# Fitting an antibody to a basic patch on a UPF0235 protein

How do you grip a surface where long, flexible, positively charged side chains lie among small hydrophobic patches and exposed backbone? Any polar group that a binder buries there gives up water and needs a partner in return. That was the problem posed by our target, the UPF0235 protein A2W19_06265 from an unclassified Spirochaetota bacterium.

Here is the target sequence: MPTKTVLEITVSPKSSRQRIAVGDDNSVKAYLTAPPVEGKANAELVGLISKILKIPKSRIRIISGEKNKKKRLQFAGVTREELLSKFKTQPSRYERPG

And here is the starting antibody Fv: VH: EVKLLESGPGLVQPSQTLSLTCTVSGFSLTDYPVSWVRQPPGKGLEWIAAIYHDGVAVYNSALKSRLSINRDTSKSQVFLKMNSLQTEDTAIYFCTRNLGSNFFDYWGPGTMVTVSS VL: DIQMTQSPPSLSASLGDKVTITCQASQDIYKLLAWYQQKPGKAPRQLIRYASKLALGTPSRFSGSGSGRDFSFSISNVASEDIASYYCLQDLYSDTFGAGTKLEIK

Backbone model:
């Protein structure tokens, strides 16, 4: 088991509510409410994932694509299978009041 | 002020189990991961294990079968156990605080462990 | 696992020289590489993180560069306090140090 897992996540900003979806090919999309400016979408992404995984933000890091819709995230102490399973079984909505 | 301090047995015999303690102050173990890094005399650094602030443990894959890392957050202590010691496990053992990826910002002074009959 | 090849294993420099140490990763690690200095008898100290960003308190004569698989660390205007061993550290899937470079001043 690796100590860290890397997963590509495609971000769709300016959505009506925040959520994460996993496609049939195991592609991952994150729908975020924040505009794509000055790291606000990145902070919302990390916060949403932290909530879904129930792990601290310090175990989640954006390692590439900080300014792109396609981002690579690093997750400490969790497997790819665990990540995908938790993303597929999450509650239907998450809201982030400003 | 952030501090980390290692303590251990000094001299141990082959096949025995090493028990090390890292006592931390100036921060909570529920806020920061702590790692163990070792250094054989005259040789380089080797990361061996970490415990994350939520209690999840991770290990160097080459050593994993012999390692156990645990903590007591109320006593601000992290514990490392290594089974089946051999002479090549002789090293200075450091504990260090992880602040984000590949950033070990505070280190203990290290404790020497000698494995010899 | 990711292998880190650090070179040279040792080097000797005169005061005021520029020295360069390299690390090569066995696969793409993006910019997830740090450089540590370890003076004799002391714990390591981080000098550079994310390949090129100076850690707090690192003198500007230290520099790092690279991404992907190939990384360099340089000291310009080498001083006597730079006598140390230097290690790269990658942090993509696991933490792996390079084998180290011992710097001596002649």
């Amino acid at each position: 088991m690796p100590t860290k897992t890397v997963l590509e996540i495609t971000v769709s900003p300016k959505s009506s509510r925040q959520r994460i979806a996993v496609g049939d090919d195991n592609s991952v999309k994150a729908y975020l409410t924040a505009p794509p400016v000055e790291g606000k979408a990145n902070a919302e992404l990390v916060g949403l994932i932290s909530k879904i995984l129930k792990i601290p933000k310090s175990r989640i890091r954006i390692i590439s694509g900080e300014k792109n819709k396609k981002k690579r995230l690093q997750f400490a102490g969790v497997t790819r299978e665990e990540l995908l399973s938790k993303f597929k079984t999450q509650p239907s909505r998450y809201e982030r009041p400003g | 002020e952030v501090k980390l301090l290692e303590s251990g047995p000094g001299l141990v015999q082959p096949s025995q189990t090493l028990s090390l303690t890292c006592t931390v102050s100036g921060f909570s173990l529920t806020d920061y991961p702590v790692s163990w890094v070792r250094q054989p005399p005259g040789k380089g650094l080797e990361w061996i294990a970490a415990i994350y602030h939520d209690g999840v443990a991770v290990y160097n894959s080459a050593l994993k079968s012999r390692l156990s890392i645990n903590r007591d957050t109320s006593k601000s202590q992290v514990f490392l156990k290594m089974n089946s010691l051999q002479t090549e496990d002789t090293a200075i053992y450091f504990c260090t605080r992880n602040l984000g990826s590949n950033f070990f910002d505070y280190w203990g002074p290290g404790t020497m462990v000698t494995v010899s009959s | 696992d990711i292998q880190m090849t650090q070179s040279p294993p040792s080097l000797s420099a005169s005061l005021g020289d520029k020295v360069t140490i390299t690390c090569q990763a066995s696969q793409d690690i993006y910019k997830l590489l740090a450089w540590y200095q370890q003076k004799p008898g002391k714990a390591p100290r981080q000098l550079i993180r994310y390949a090129s960003k100076l850690a707090l308190g690192t003198p500007s004569r230290f520099s790092g560069s690279g991404s992907g698989r190939d990384f360099s660390f340089s000291i310009s205007n080498v001083a006597s306090e730079d006598i140390a061993s230097y290690y790269c550290l990658q942090d993509l899937y696991s933490d792996t140090f390079g084998a180290g470079t011992k710097l001596e001043i002649k």

I will call the heavy chain HC and the light chain LC, numbering each sequentially rather than by an antibody scheme. Residues without either label belong to the target. A script chose the mutations, and each trial was compared with the template, the best design up to that point. Everything I say about structure and binding comes from computed predictions, not from measurement.

## 1. HC V58I and HC N98S

We began with HC V58I and HC N98S, and predicted binding rose. In CDR-H2, HC I58 rested against T3 just as the valine had, with one more carbon to offer. Position 98, in CDR-H3, had no lasting contact with the target as either residue. The contacts do not explain the gain, and neither mutation can claim it alone. Both went into the template.

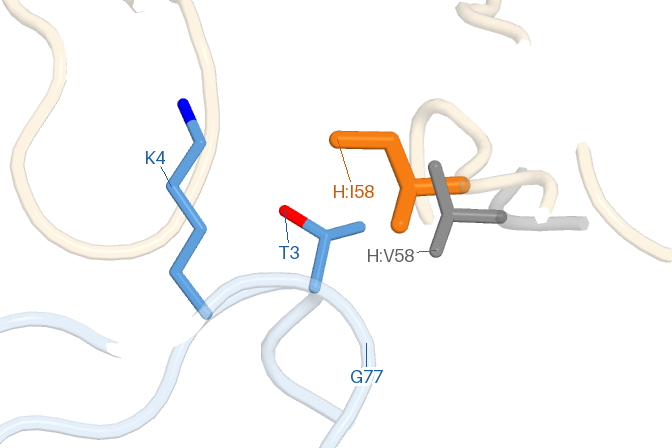
HC V58I is shown near T3, K4 and G77, with the old side chain in gray, the new one in orange and target residues in blue. Throughout, dashed lines are the polar contacts of just the one model drawn; the description keeps to bonds found in a majority of the models.

## 2. HC D54S and LC D91N

The effect of HC D54S with LC D91N was a large fall in predicted binding. In the template, HC D54 of CDR-H2 lay against P56 and formed a salt bridge with R59. LC D91 of CDR-L3 bridged to K4 and R61, while its backbone hydrogen-bonded to Q74. Serine and asparagine are polar but uncharged, so two patches of positive charge probably lost their partners at once. The variant could not be placed reliably, and the template stood.

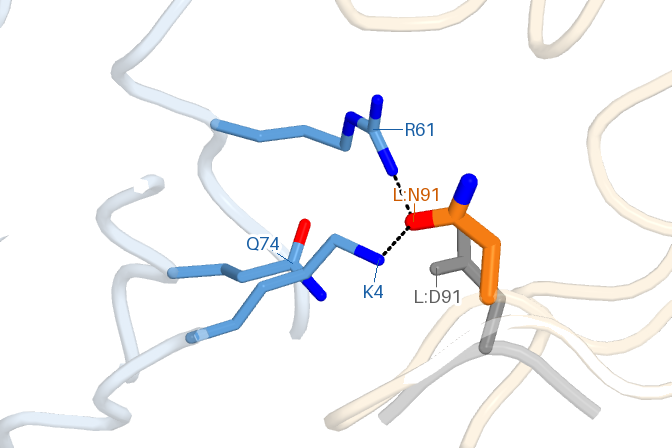
LC D91N is shown with target residues K4, R61 and Q74.

## 3. LC D91L

With LC D91L alone, the antibody was predicted to bind far more loosely, and its position on the target was uncertain. Leucine is roughly the size of aspartate, but it offers only hydrocarbon to the charges of K4 and R61. I infer that this spot calls for a carboxylate, which would fit the asparagine result too. We kept the aspartate.

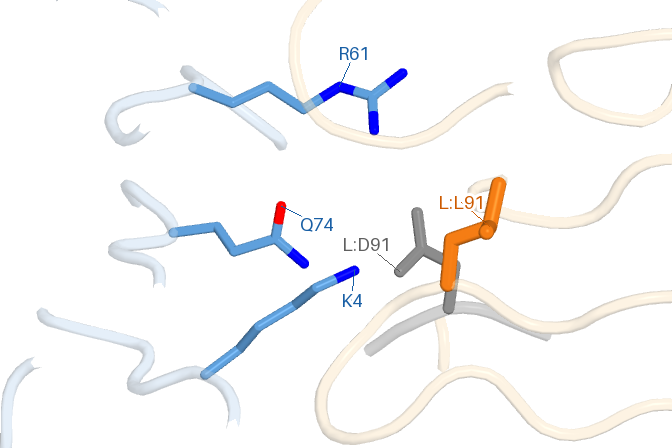
LC D91L is shown beside K4, R61 and Q74 of the target.

## 4. LC Y30D and LC L32D

Next came LC Y30D and LC L32D, and modelled binding dropped sharply. Both original CDR-L1 residues had covered I63, and LC Y30 had also leaned on R72 and hydrogen-bonded to it. Acids may sound attractive for a basic target, but these two replaced the cover of a hydrophobic side chain, probably a poor exchange. No dependable pose emerged, and the pair was discarded.

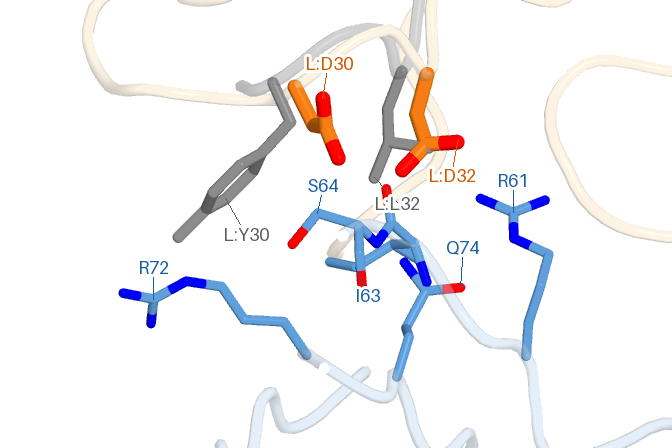
LC Y30D and LC L32D are laid onto the earlier design's pose, with R61, I63, S64, R72 and Q74.

## 5. HC Y59H, HC S101G and LC Y93F

Together, HC Y59H, HC S101G and LC Y93F left predicted engagement comparable to the template. HC position 59 only grazed T3, before and after. Glycine at HC 101, in CDR-H3, gave up the serine's hydrogen bonds to K4 and R61. LC F93, in CDR-L3, lost contact with P2 but still met V6 and kept backbone hydrogen bonds to T3 and K4. Unless the effects cancelled, neither that tyrosine's hydroxyl nor the serine's bonds mattered much. The template was unchanged.

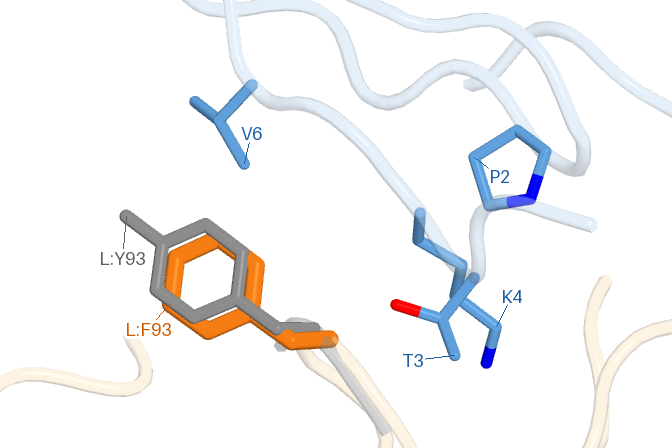
LC Y93F is shown with P2, T3, K4 and V6.

## 6. LC Y30S, LC D91G and LC Y93D

Carrying LC Y30S, LC D91G and LC Y93D, the antibody was expected to bind much more weakly, and no trustworthy complex was found. The mutations removed the ring against I63 and R72, the charge facing K4 and R61, and the ring against P2 and V6. Given trial 3, losing LC D91 might have been enough, so we learned little about the other two. None was kept.

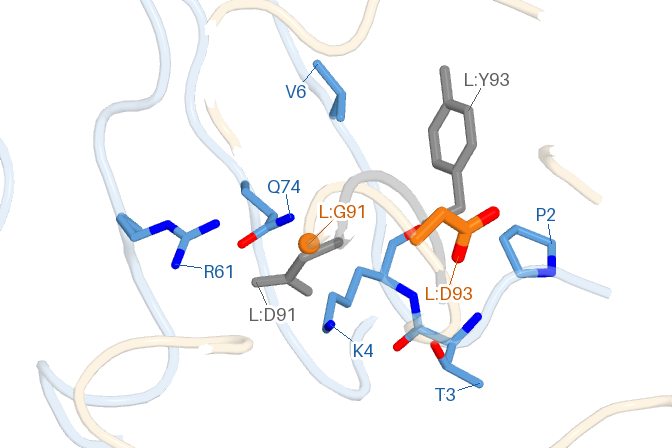
LC Y93D and LC D91G are laid onto the earlier design's pose, with P2, T3, K4, V6, R61 and Q74.

## 7. LC Y30Q and LC Y50I

We tried LC Y30Q with LC Y50I, and binding fell steeply in the model, leaving the pose in doubt. LC Y50, in CDR-L2, had only brushed R61, so my suspicion falls on position 30, though the trial cannot separate them. Glutamine can hydrogen-bond, but it lacks the broad ring that tyrosine laid against I63 and R72. Both tyrosines stayed.

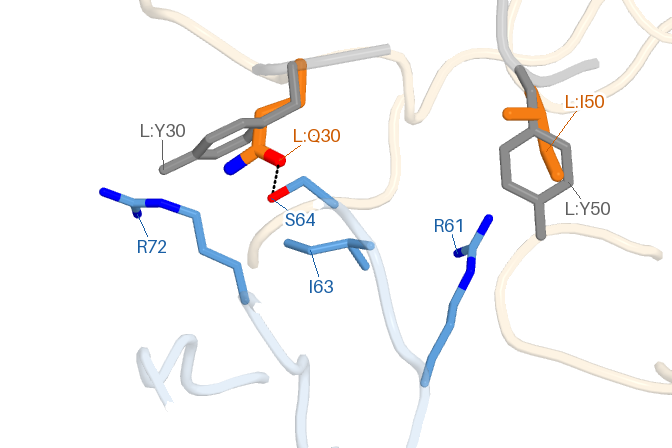
LC Y30Q and LC Y50I are shown with R61, I63, S64 and R72.

## 8. LC L32I

LC L32I reduced predicted engagement, plainly but not drastically. Both isomers touched I63, so the contacts alone do not account for the difference. Isoleucine branches closer to the backbone, and I would guess that this shape fitted less comfortably, even with the hydrophobicity preserved. Leucine remained.

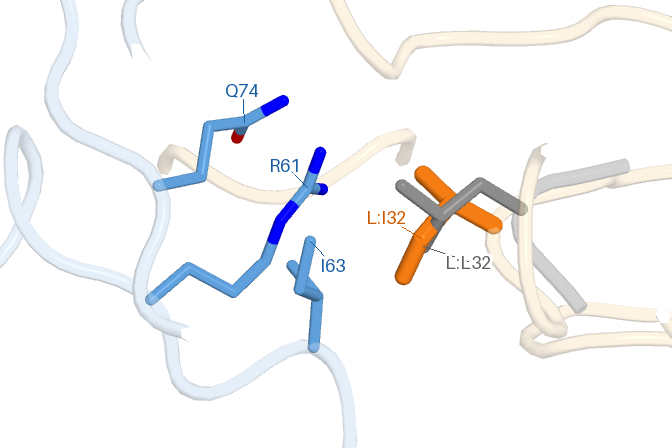
LC L32I is shown near R61, I63 and Q74.

## 9. HC I58Q and LC Y30W

With HC I58Q and LC Y30W, the prediction was for far looser binding, without a credible pose. Glutamine put a polar amide where isoleucine had met T3. Tryptophan kept an aromatic ring for I63 and R72, but a bulkier one, lacking tyrosine's hydroxyl. Either mutation could have been responsible, and we carried neither forward.

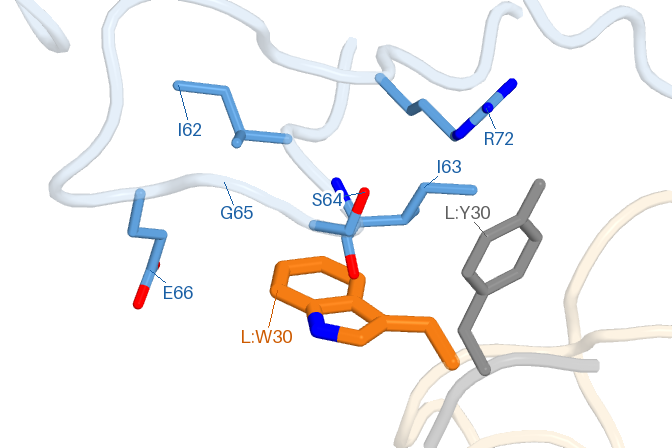
LC Y30W is laid onto the earlier design's pose, with I62, I63, S64, G65, E66 and R72.

## 10. HC H53N

Then came HC H53N, and predicted binding rose. In CDR-H2, the asparagine preserved the histidine's contact with P56 and its hydrogen bond to S58, while no longer pressing against that serine. Meanwhile HC P33 and HC Y52 came into contact with S58. Perhaps the smaller side chain let its neighbours settle around this short helix. This variant became the template.

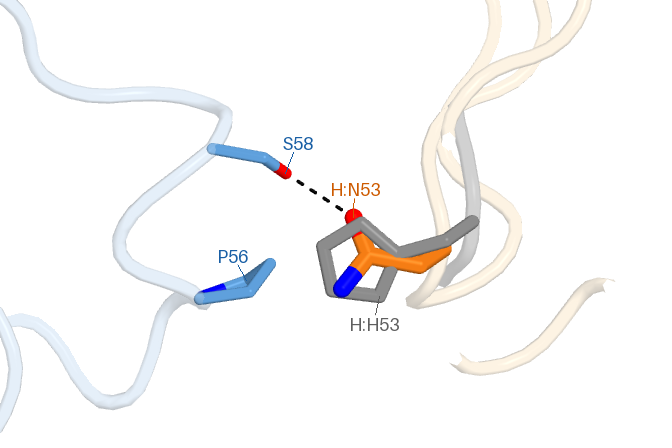
HC H53N is shown with P56 and S58.

## 11. HC D31S

HC D31S left modelled engagement about where it was. Neither residue at this CDR-H1 position held a persistent contact with the target. Removing an acid seemed to cost little when it had no partner across the interface. We stayed with the template.

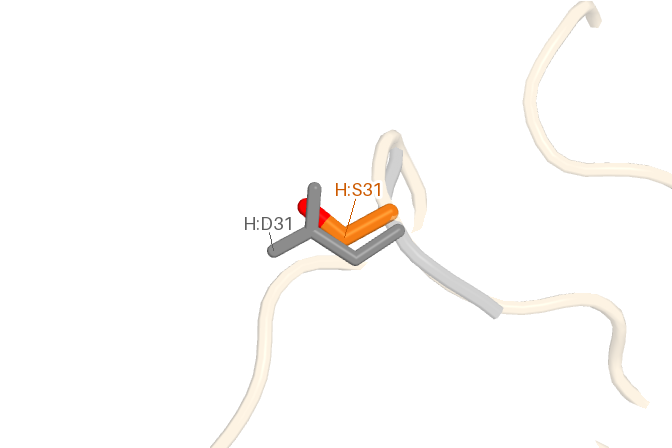
HC D31S is shown with no target residue close enough to be drawn.

## 12. HC F103S

With HC F103S, the antibody was predicted to bind about as tightly as the template. This CDR-H3 position made no sustained contact either way. Elsewhere, the backbone of HC S101 gained a hydrogen bond to R61, and LC Y50 gained one to the backbone of I63. Those extra bonds brought no clear benefit, and the mutation was not adopted here.

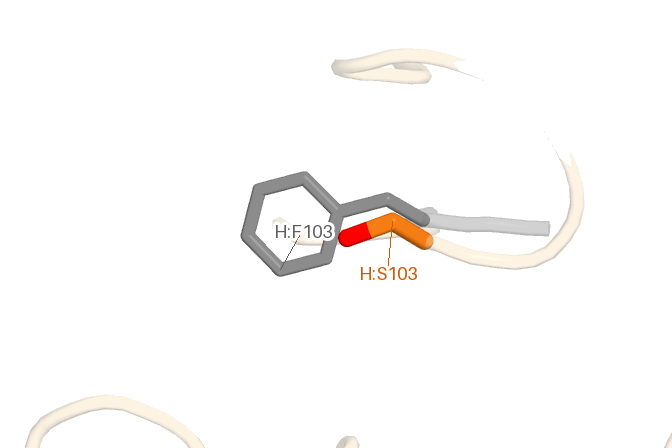
HC F103S is shown, with the target too distant for any of its residues to appear.

## 13. HC P33D, HC I58V and HC F103S

We combined HC P33D, HC I58V and HC F103S, and binding improved in the model. HC D33, in CDR-H1, gave up the proline's contact with S58 and found no regular partner. The restored HC V58 still met T3, and HC S103 stayed off the target.

Around them, the interface shifted. HC W47 reached T3, HC L99 reached S58, and LC Y30 reached S64. In exchange, HC Y52 left S58, HC N53 left P56, and LC D91 lost its salt bridge to K4. HC F103S had been neutral alone, which points to the other mutations or to the combination, but no single cause was isolated. All three entered the template.

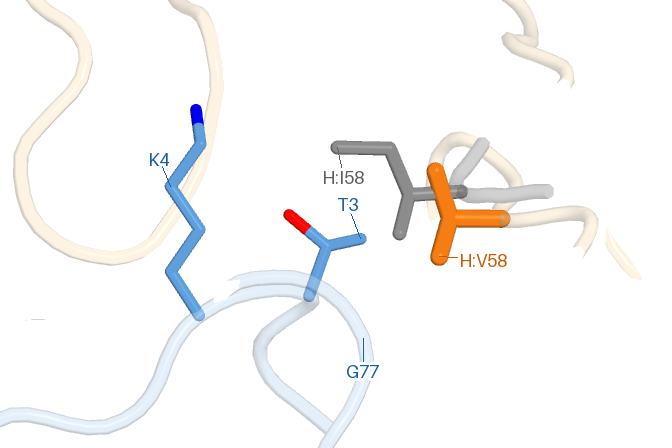
HC I58V is shown near T3, K4 and G77.

## 14. HC D54G, LC Y50N and LC S94L

HC D54G, LC Y50N and LC S94L greatly reduced predicted engagement. Glycine abandoned P56 and the salt bridge to R59, and HC V56 also lost touch with that arginine. There were new contacts: HC D33 paired with R59, LC N50 hydrogen-bonded to R61, and LC L94 settled against T3. They did not make up the loss. I suspect the missing HC D54, although any of the three could have contributed. The template stood.

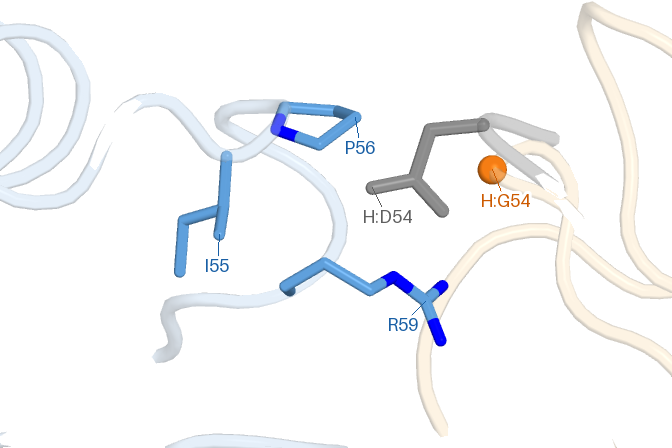
HC D54G is shown with I55, P56 and R59.

## 15. LC Y93E

With LC Y93E, the antibody was expected to bind much like the template. Glutamate lost the ring's contact with V6, yet every backbone hydrogen bond to T3 and K4 survived. As with phenylalanine earlier, this suggests that the position worked mainly through its main chain. With nothing gained, we kept tyrosine.

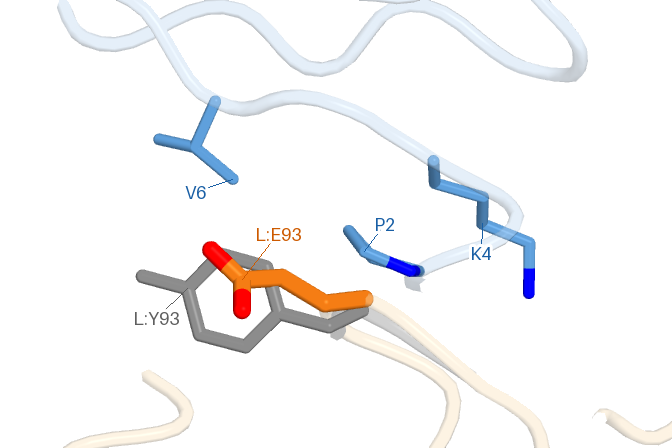
LC Y93E is shown with P2, K4 and V6.

## 16. HC D54V and LC Y93A

We tried HC D54V with LC Y93A, and predicted binding dropped a long way. Valine still touched P56 and R59 but could not form a salt bridge. HC D33 and HC N53 took up bonds to R59, and HC Y52 reached G77, while HC V56 lost R59 and HC W47 lost T3. LC A93 merely skimmed T3 and K4, without the backbone hydrogen bonds. Two attachments were disturbed together, so the blame cannot be divided. Neither mutation was kept.

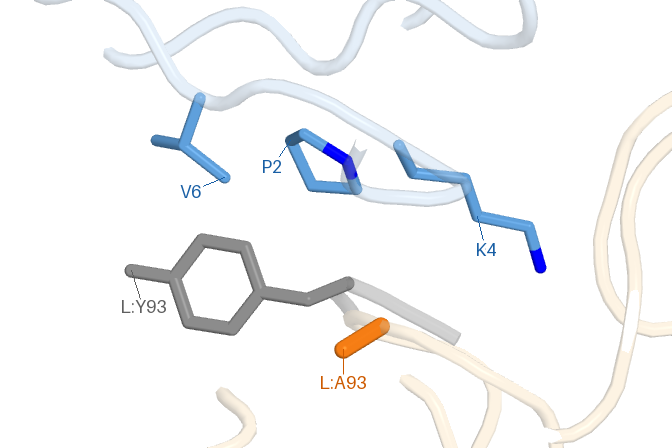
LC Y93A is shown near P2, K4 and V6.

## What this target asks of a binder

The best design overall came from trial 13. It was predicted to bind far better than the starting antibody, with a confidently modelled interface. It carried HC P33D, HC H53N, HC N98S and HC F103S, with the LC unchanged.

Here is its sequence: VH: EVKLLESGPGLVQPSQTLSLTCTVSGFSLTDYDVSWVRQPPGKGLEWIAAIYNDGVAVYNSALKSRLSINRDTSKSQVFLKMNSLQTEDTAIYFCTRSLGSNSFDYWGPGTMVTVSS VL: DIQMTQSPPSLSASLGDKVTITCQASQDIYKLLAWYQQKPGKAPRQLIRYASKLALGTPSRFSGSGSGRDFSFSISNVASEDIASYYCLQDLYSDTFGAGTKLEIK

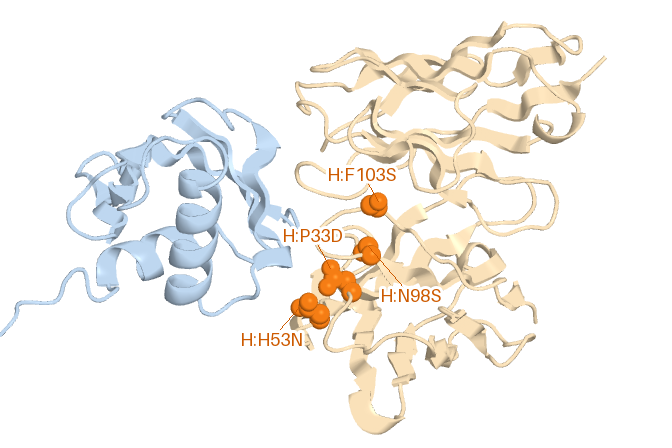
The whole final complex is shown with the target in pale blue, the binder in pale orange and the side chains that differ from the start as orange spheres.

So what do the predictions favor? First, they favor acids placed directly against basic residues: LC D91 at R61, HC D54 at R59 and LC D95 at K4. The evidence is firmest for LC D91, since HC D54 was only mutated in company and LC D95 was never varied.

Second, they favor well-shaped hydrophobic cover for I63, from leucine at LC 32 and tyrosine at LC 30, which also bonds to R72. Every variant lacking that tyrosine fared far worse, although each carried other mutations.

Third, they favor CDR-L3 backbone hydrogen bonds to T3, K4 and Q74, with some freedom in the side chain at LC 93. On the HC side, they favor asparagine over histidine at 53, facing S58, and accept valine or isoleucine at 58, beside T3.

The predictions argue against removing the paired acids, putting charge over I63, or assuming that a similar side chain or an extra contact will help. On this basic surface, where a charge sits appears to matter more than how many the binder carries.